# DUF4160 domain-containing protein: test yourself on a binder's interface

Target, the DUF4160 domain-containing protein: MAFNLKLPSLLAKMRWKVKIRDKERVEDPHFTIIRGTTTWRVGLRDGRFLDSGSWKDMPEDLRTVVQANLGRLRAAWDRMYPHNPVSGGEAGQDD

Starting binder, which serves as the first template: SIFREKISDKQIEEMFSFLKKNKGSKNFEEKVYYQIDYLLEDLLGFSEDSEDYKYYFNLFENIGYSSDEEKFKYFISFLLNQ

Structure prediction before any mutation:
């Protein structure tokens, strides 16, 4: 089951979503910001966009909500992809 | 088809335009995944935890084409002709 970060009702009414897909892939830890057909991948390690886009293109309150919930997003990623955790692959699993 | 009343030609064109712009990208399969999510949840109004969302997403996943773009084209056509 994919992870969905619950957003404040104004952002949700404007069709913003923040999700982590539950399909197995070997990719850098990330979450996806969605608005309509447009998606942006954002790295969970450094908060940088993996492809196109930047935080200045995002609503200020969306950035604030994501920052406040980075721990939950990282935990969700680590549960879905235990062999590719946010802290790093095999190096991150030495604990 | 009741789906024709909920999905405009402009919305269909927008989804295909996005996929065309991103064809060949490293994460194209994931982009197709999120177009299906948009179609089912935003356009058709099926919440992600609903039986309808799960049913239609599973139908998409089991379409026997080799490329995700062709699966998406087939899926759209299927929905519009129901």
């Amino acid at each position: 089951m994919a992870f969905n970060l619950k957003l404040p009702s104004l952002l949700a009414k404007m069709r913003w979503k923040v999700k982590i897909r539950d399909k197995e892939r070997v990719e850098d830890p990330h979450f996806t910001i969605i608005r309509g057909t447009t998606t942006w991948r954002v790295g969970l390690r450094d908060g940088r966009f993996l492809d196109s886009g930047s935080w200045k293109d995002m609503p200020e309150d969306l950035r604030t909500v994501v920052q406040a919930n980075l721990g939950r997003l990282r935990a969700a990623w680590d549960r879905m992809y235990p062999h590719n955790p946010v802290s790093g692959g095999e190096a991150g699993q030495d604990d | 088809s009741i789906f024709r009343e909920k999905i405009s030609d402009k919305q269909i064109e927008e989804m295909f335009s996005f996929l065309k712009k991103n064809k060949g990208s490293k994460n194209f399969e994931e982009k197709v995944y999120y177009q299906i999510d948009y179609l089912l949840e935003d356009l058709l109004g099926f919440s992600e935890d609903s039986e309808d969302y799960k049913y239609y997403f599973n139908l998409f996943e089991n379409i026997g084409y080799s490329s995700d773009e062709e699966k998406f084209k087939y899926f759209i056509s299927f929905l519009l002709n129901q």

Every structure and every effect on binding described here is a model's computed estimate, sensible perhaps, but not something measured at the bench.

## E29W/E30Y/D42S

Does the E29W/E30Y/D42S mutant weaken or strengthen the association of the binder with the target?

Result: Weakens it, by a large margin in the prediction, so the template stays as it is. All three positions lie on the binder's helix 3. In the template, E29 forms a salt bridge with the target's R21, E30 lies against R21 and hydrogen-bonds to H30, and D42 forms a salt bridge with K17. The mutant is not placed on the target with any confidence, so its new contacts can't be read. Three acids leave a region facing basic target residues, and that lost charge is a likely reason, though the trio can't say which replacement matters most.

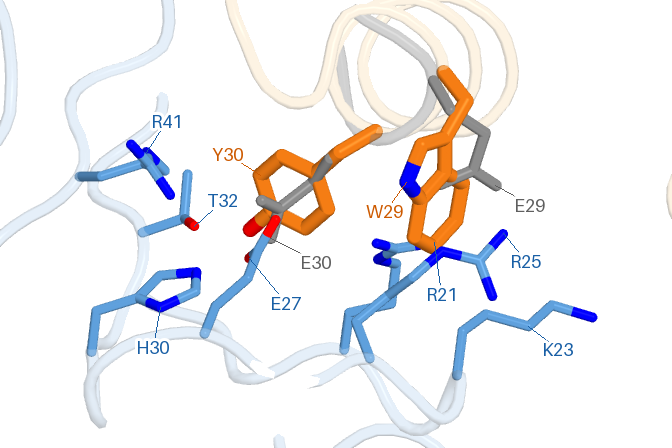
E29W and E30Y with the old side chains in gray, the new ones in orange and target residues including R21, H30 and R41 in blue, the mutant laid onto the earlier design's pose. Throughout, dashed lines are the polar contacts of just the one model drawn; some don't hold up in repeat predictions, and the text doesn't count them.

## E30Y/Y38A/D42E

Please excuse the basic question, but what does E30Y/Y38A/D42E do to affinity for the target?

Result: Reduces it, and the predicted drop is large; the template is unchanged. E30 and D42 have the contacts already described, while Y38, further along helix 3, lies against the target's G36 and T37. Again the model finds no placement it trusts. D42E keeps the negative charge, whereas Y38A strips away an aromatic ring and E30Y removes an acid beside R21. Either of those two losses could plausibly be to blame, but the mutant doesn't separate them.

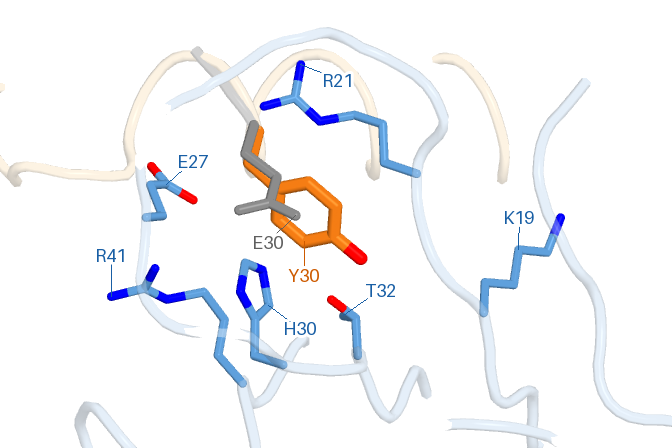
E30Y near target residues R21, H30 and R41, the mutant laid onto the earlier design's pose.

## M15F/Y33D/Q35A

Classify the effect of M15F/Y33D/Q35A on interface affinity: enhancing, neutral, or detrimental?

Result: Detrimental, a plain predicted loss, and the template is kept. M15, on helix 2, only grazes the target's T37, and F15 has no lasting contact. On helix 3, Y33 covers R21 and K23 in the template; D33 forms a salt bridge with R21 instead. Q35 touches T37 and its side chain hydrogen-bonds to that residue's backbone, all of which A35 gives up. Elsewhere, the binder's F57 now rests on M1 and Y65 hydrogen-bonds to R21, but E30 loses its hydrogen bond to H30, Y34 its bond to the backbone of R21, and E41 its salt bridge with K19. The losses seem to outweigh the gains, with no single replacement shown to be the cause.

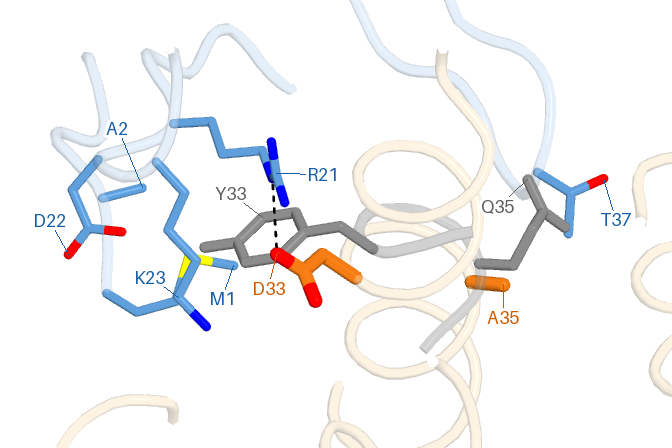
Y33D and Q35A near target residues R21, K23 and T37.

## D37I

I'd welcome your opinion on whether D37I pushes the affinity of the binder up or down.

Result: Down, and far down, by the model's estimate; the template holds. D37 sits on helix 3 and forms salt bridges with two target lysines, K17 and K19. This replacement is made alone, so the loss belongs to it. No reliable placement of the mutant emerges, but the inference is simple: isoleucine has no charge to offer two lysines.

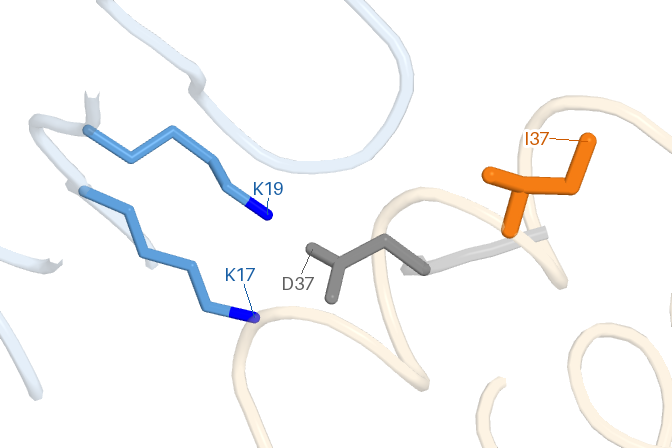
D37I near target residues K17 and K19.

## F18Y/K31Y/Y38F

What's F18Y/K31Y/Y38F likely to do to binding?

Result: Likely diminish it, with a plain loss predicted, so none of the three is carried forward. F18, on helix 2, lies against the target's T37 in the template. Y18 shifts to T38 and hydrogen-bonds to T39, both to its side chain and to its backbone. On helix 3, K31 hardly reaches T39, whereas Y31 hydrogen-bonds to D51. F38 keeps the contacts of Y38 with G36 and T37. On paper the mutant gains hydrogen bonds, so the listed contacts don't explain why it does worse.

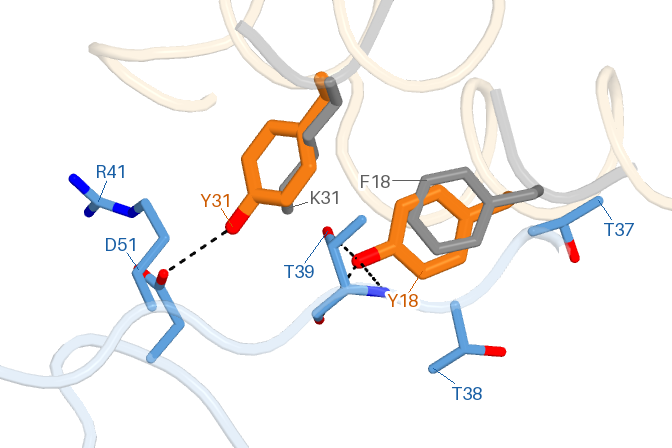
F18Y and K31Y near target residues T37, T38, T39 and D51.

## M15V

Does the M15V mutant weaken or strengthen the association of the binder with the target?

Result: Weakens it, plainly though not drastically, in the prediction; the template remains. M15 on helix 2 makes only a marginal contact with the target's T37, and the smaller V15 makes none that lasts. Elsewhere, Y33 gains a hydrogen bond to D22 while E29 loses its salt bridge with R21. That missing salt bridge may contribute, but it is an indirect change and the cause stays uncertain.

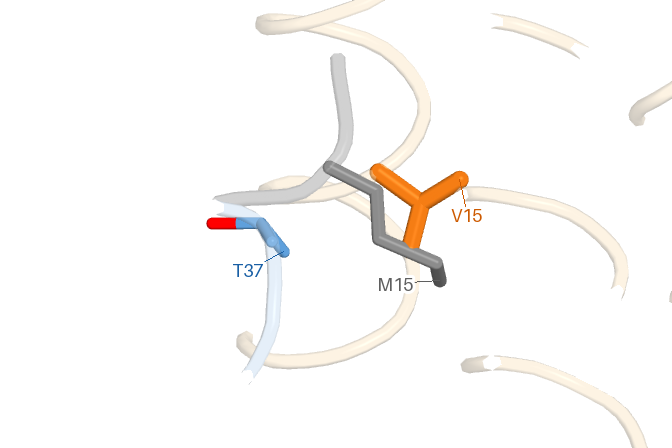
M15V near target residue T37.

## D42Y

Please excuse the basic question, but what does D42Y do to affinity for the target?

Result: Reduces it, with a large predicted loss, and the template stands. D42, on helix 3, forms a salt bridge with the target's K17. Tyrosine here leaves the model without a binding pose it can vouch for. As the only replacement, it takes the blame: a neutral, bulky ring probably can't stand in for a small acid facing a lysine.

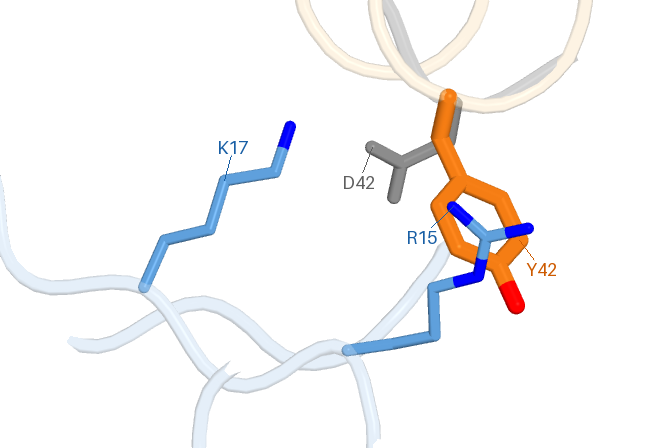
D42Y near target residues R15 and K17, the mutant laid onto the earlier design's pose.

## M15Q

Classify the effect of M15Q on interface affinity: enhancing, neutral, or detrimental?

Result: Neutral, as far as the prediction can tell, and with no gain the template is not replaced. Q15 gives up the slight contact that M15 has with the target's T37, just as V15 does, yet here the outcome holds level. So that contact probably counts for little. The binder's Q35 also loses its hydrogen bond to the backbone of T37, without a visible penalty in this mutant.

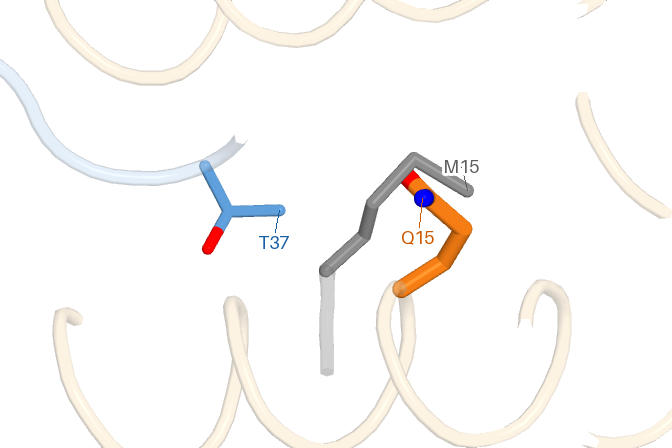
M15Q near target residue T37.

## E14N/Y34F/E48K

I'd welcome your opinion on whether E14N/Y34F/E48K pushes the affinity of the binder up or down.

Result: Down, a large fall in the model's estimate; the template is retained. E14 on helix 2 has only a passing contact with the target's T37. Y34 on helix 3 is far busier, lying against K19, T32, I34 and T39 while its side chain hydrogen-bonds to the backbone of R21. E48, in a loop, forms a salt bridge with K19 and a hydrogen bond to N4. The mutant has no dependable pose. E48K puts a positive charge where a negative one faced K19, a plausible source of trouble, but Y34F also removes a hydroxyl, and the two are not tested apart.

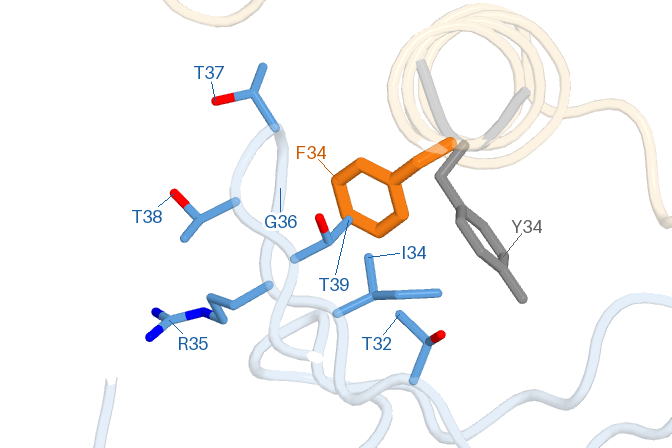
Y34F near target residues T32, I34 and T39, the mutant laid onto the earlier design's pose.

## N27D/Y38F/S77D

What's N27D/Y38F/S77D likely to do to binding?

Result: Likely nothing much; the mutant is predicted to be about level with the template, which therefore stays. N27, at the start of helix 3, rests on the target's R41. D27 does too and adds a salt bridge with it, but it also brings a negative charge close to D51. F38 again keeps the contacts with G36 and T37, and position 77 on helix 5 has no steady contact either way. The binder's E29 loses its salt bridge with R21. Gains and losses in charge pairing may roughly cancel.

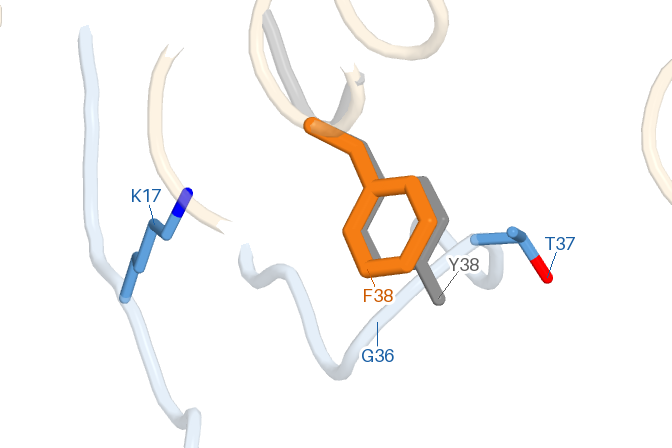
Y38F near target residues K17, G36 and T37.

## Y38K

Does the Y38K mutant weaken or strengthen the association of the binder with the target?

Result: Weakens it, and heavily, according to the prediction; no change to the template. Y38 on helix 3 covers the target's G36 and T37. With lysine there, alone, the model no longer settles on a credible pose. Lysine lacks the aromatic ring and brings a positive charge to a region that already includes the target's K17, which probably makes it a poor substitute.

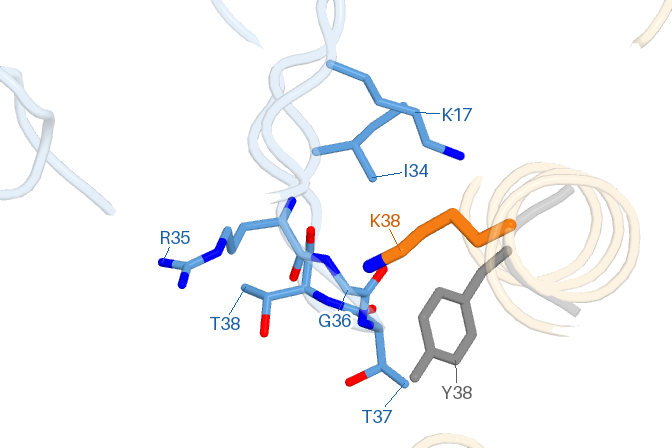
Y38K near target residues K17, G36 and T37, the mutant laid onto the earlier design's pose.

## Y33G

Please excuse the basic question, but what does Y33G do to affinity for the target?

Result: Reduces it, by a large predicted step, and the template persists. Y33 on helix 3 lies across the target's R21 and K23. Glycine has no side chain to do so, and the mutant can't be placed with confidence. The loss of the whole ring is the likely reason.

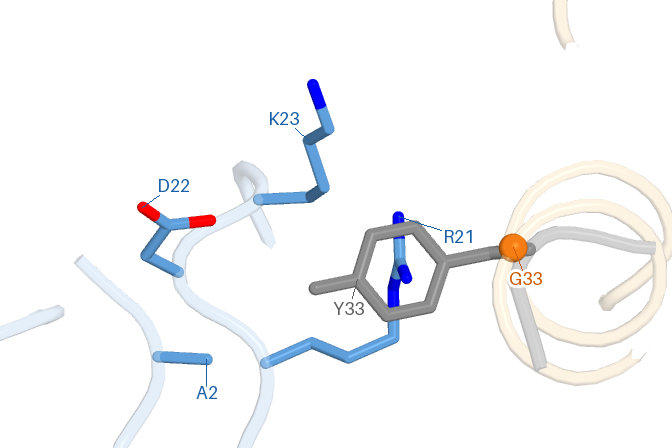
Y33G near target residues R21, D22 and K23.

## N27S

Classify the effect of N27S on interface affinity: enhancing, neutral, or detrimental?

Result: Enhancing, a plain predicted gain, so N27S is carried forward and the template now has S27. The smaller serine still rests on the target's R41, much as N27 does. The one listed gain is elsewhere, where the binder's Y33 now hydrogen-bonds to D22. That bond may help, but M15V gains it as well and still loses, so it is not a full explanation.

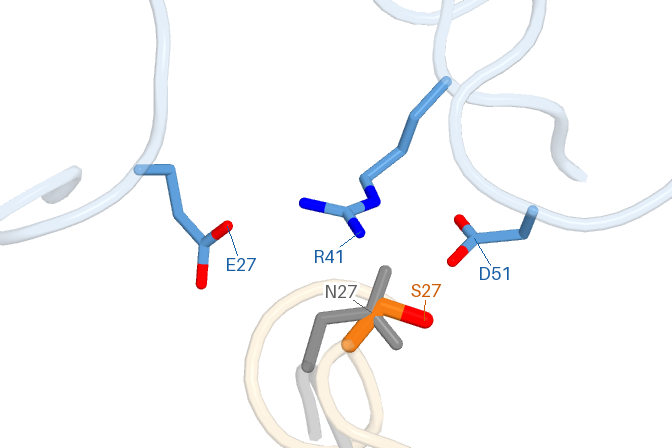
N27S near target residues E27, R41 and D51.

## F18A/Y33D/F57W

I'd welcome your opinion on whether F18A/Y33D/F57W pushes the affinity of the binder up or down.

Result: Down, a plain loss by prediction, and the S27 template is kept. In this template F18 lies against the target's T37 and T38, while A18 only skims T37. D33 touches R21 and forms salt bridges with R21 and K23, but the hydrogen bond from Y33 to D22 is gone. On helix 4, F57 has no steady contact and W57 scarcely meets K23. The binder's K31 gains hydrogen bonds to T39, to both side chain and backbone. Trading the ring of Y33 for a charge may be what costs affinity, though this trio can't prove it.

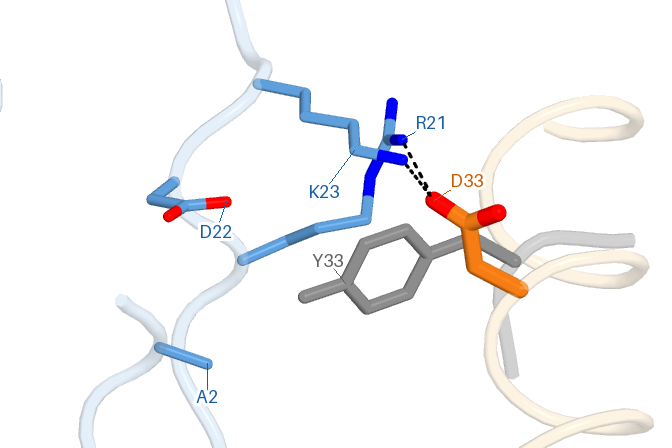
Y33D near target residues R21, D22 and K23.

## Y33D

What's Y33D likely to do to binding?

Result: Likely diminish it; the predicted loss is plain, and the template is unaltered. Here the replacement stands alone. D33 forms salt bridges with the target's R21 and K23, yet the aromatic cover over both is lost, along with the hydrogen bond to D22. The binder's Y34 also loses its bond to the backbone of R21. Charge pairing alone apparently doesn't make up for the missing tyrosine.

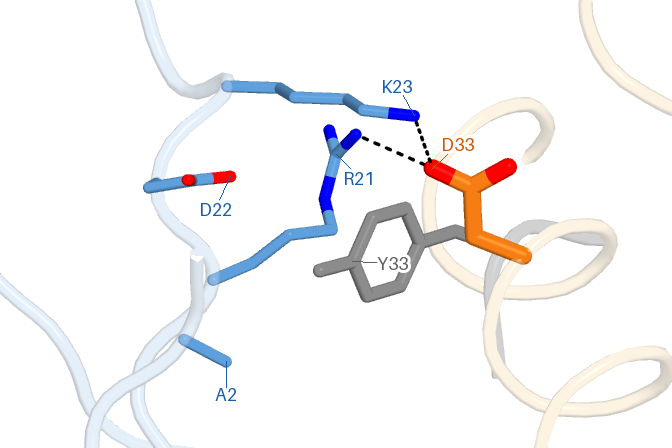
Y33D alone near target residues R21, D22 and K23.

## Q35N

Does the Q35N mutant weaken or strengthen the association of the binder with the target?

Result: Weakens it, with a large loss predicted, so the template carries on. Q35 on helix 3 touches the target's T37 and hydrogen-bonds through its side chain to that residue's backbone. Asparagine has the same amide group on a shorter side chain, and the mutant yields no trustworthy pose. The shorter reach is the probable culprit.

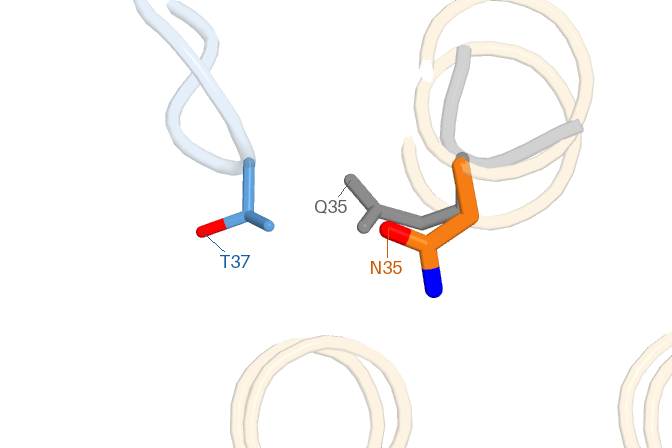
Q35N near target residue T37, the mutant laid onto the earlier design's pose.

## F18L/S27V/Y38E

Please excuse the basic question, but what does F18L/S27V/Y38E do to affinity for the target?

Result: Reduces it, again by a large predicted margin; the template survives. F18 lies against the target's T37 and T38, S27 against R41, and Y38 against G36 and T37. None of the new contacts can be read, because the pose is not a confident one. Y38E removes an aromatic ring, as Y38A and Y38K do in other losing mutants, so it is a reasonable suspect, but the other two replacements are not cleared.

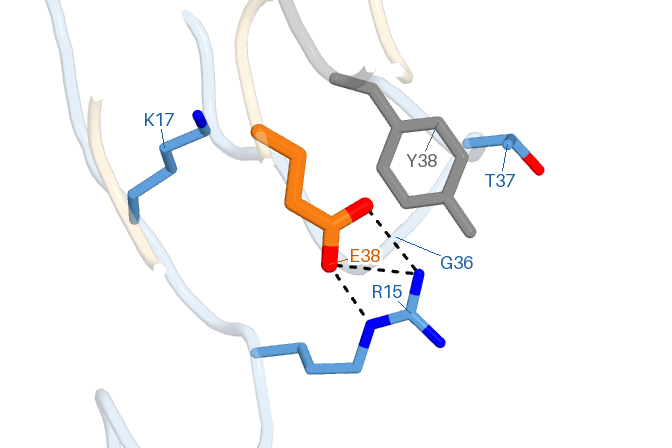
Y38E near target residues K17, G36 and T37.

## F18A/K31I/F57W

Classify the effect of F18A/K31I/F57W on interface affinity: enhancing, neutral, or detrimental?

Result: Enhancing, a plain predicted gain, and all three replacements join S27 in the template. The contacts don't show why. A18 touches the target's T37 only lightly where F18 lay against T37 and T38, I31 keeps a faint contact with T39 but loses the one with D51, and position 57 has no steady contact before or after. Since the three come together, none can be credited alone.

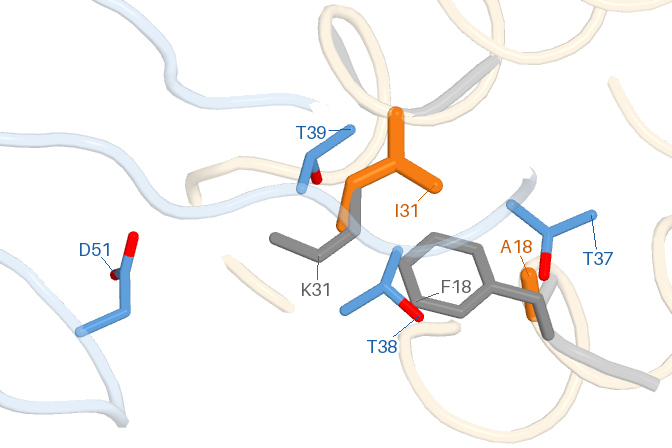
F18A and K31I near target residues T37, T38, T39 and D51.

## The final design

The last template is the best design overall. It differs from the starting binder by F18A, N27S, K31I and F57W, and it is predicted to bind far better, with a confident modelled interface.

Final binder: SIFREKISDKQIEEMFSALKKNKGSKSFEEIVYYQIDYLLEDLLGFSEDSEDYKYYWNLFENIGYSSDEEKFKYFISFLLNQ

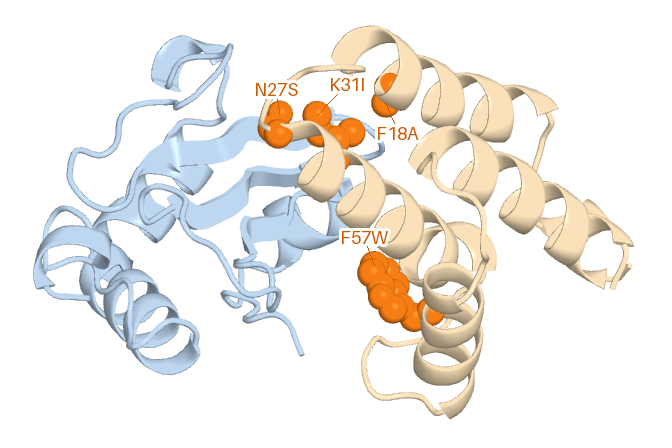
The whole final complex, with the target in pale blue, the binder in pale orange and the side chains that differ from the start as orange spheres.

## What this target wants from a binder

The predictions favor a helix that sets acids against the target's basic strand and loop residues. D37 and D42 are the clearest cases: D37I and D42Y each lose heavily alone, so both positions call for a negative charge near K17 and K19. E41, E48 and E61 make similar salt bridges in the final model but are less tested; E48K appears only in a losing trio. E30 is best left acidic, with the caution that E30Y is never tried by itself.

Between these acids, the predictions favor aromatic residues. Y33 should keep its ring over R21 and K23, since both glycine and aspartate lose there alone. Position 38 needs a ring against G36 and T37: lysine fails alone, alanine and glutamate fail in company, and phenylalanine keeps the contacts in a mutant that holds level. Y34 has many contacts, but its one replacement is not isolated. Q35 wants its full length to reach T37, as even asparagine loses heavily.

The edges are more forgiving. Serine at 27 helps alone, and glutamine at 15 is tolerated, although valine there is not. Alanine at 18, isoleucine at 31 and tryptophan at 57 help as a set, for reasons the contacts leave open. What to avoid, then, is removing acids that face lysines, trading the central rings for charge or empty space, and assuming that an added hydrogen bond or salt bridge must improve predicted binding.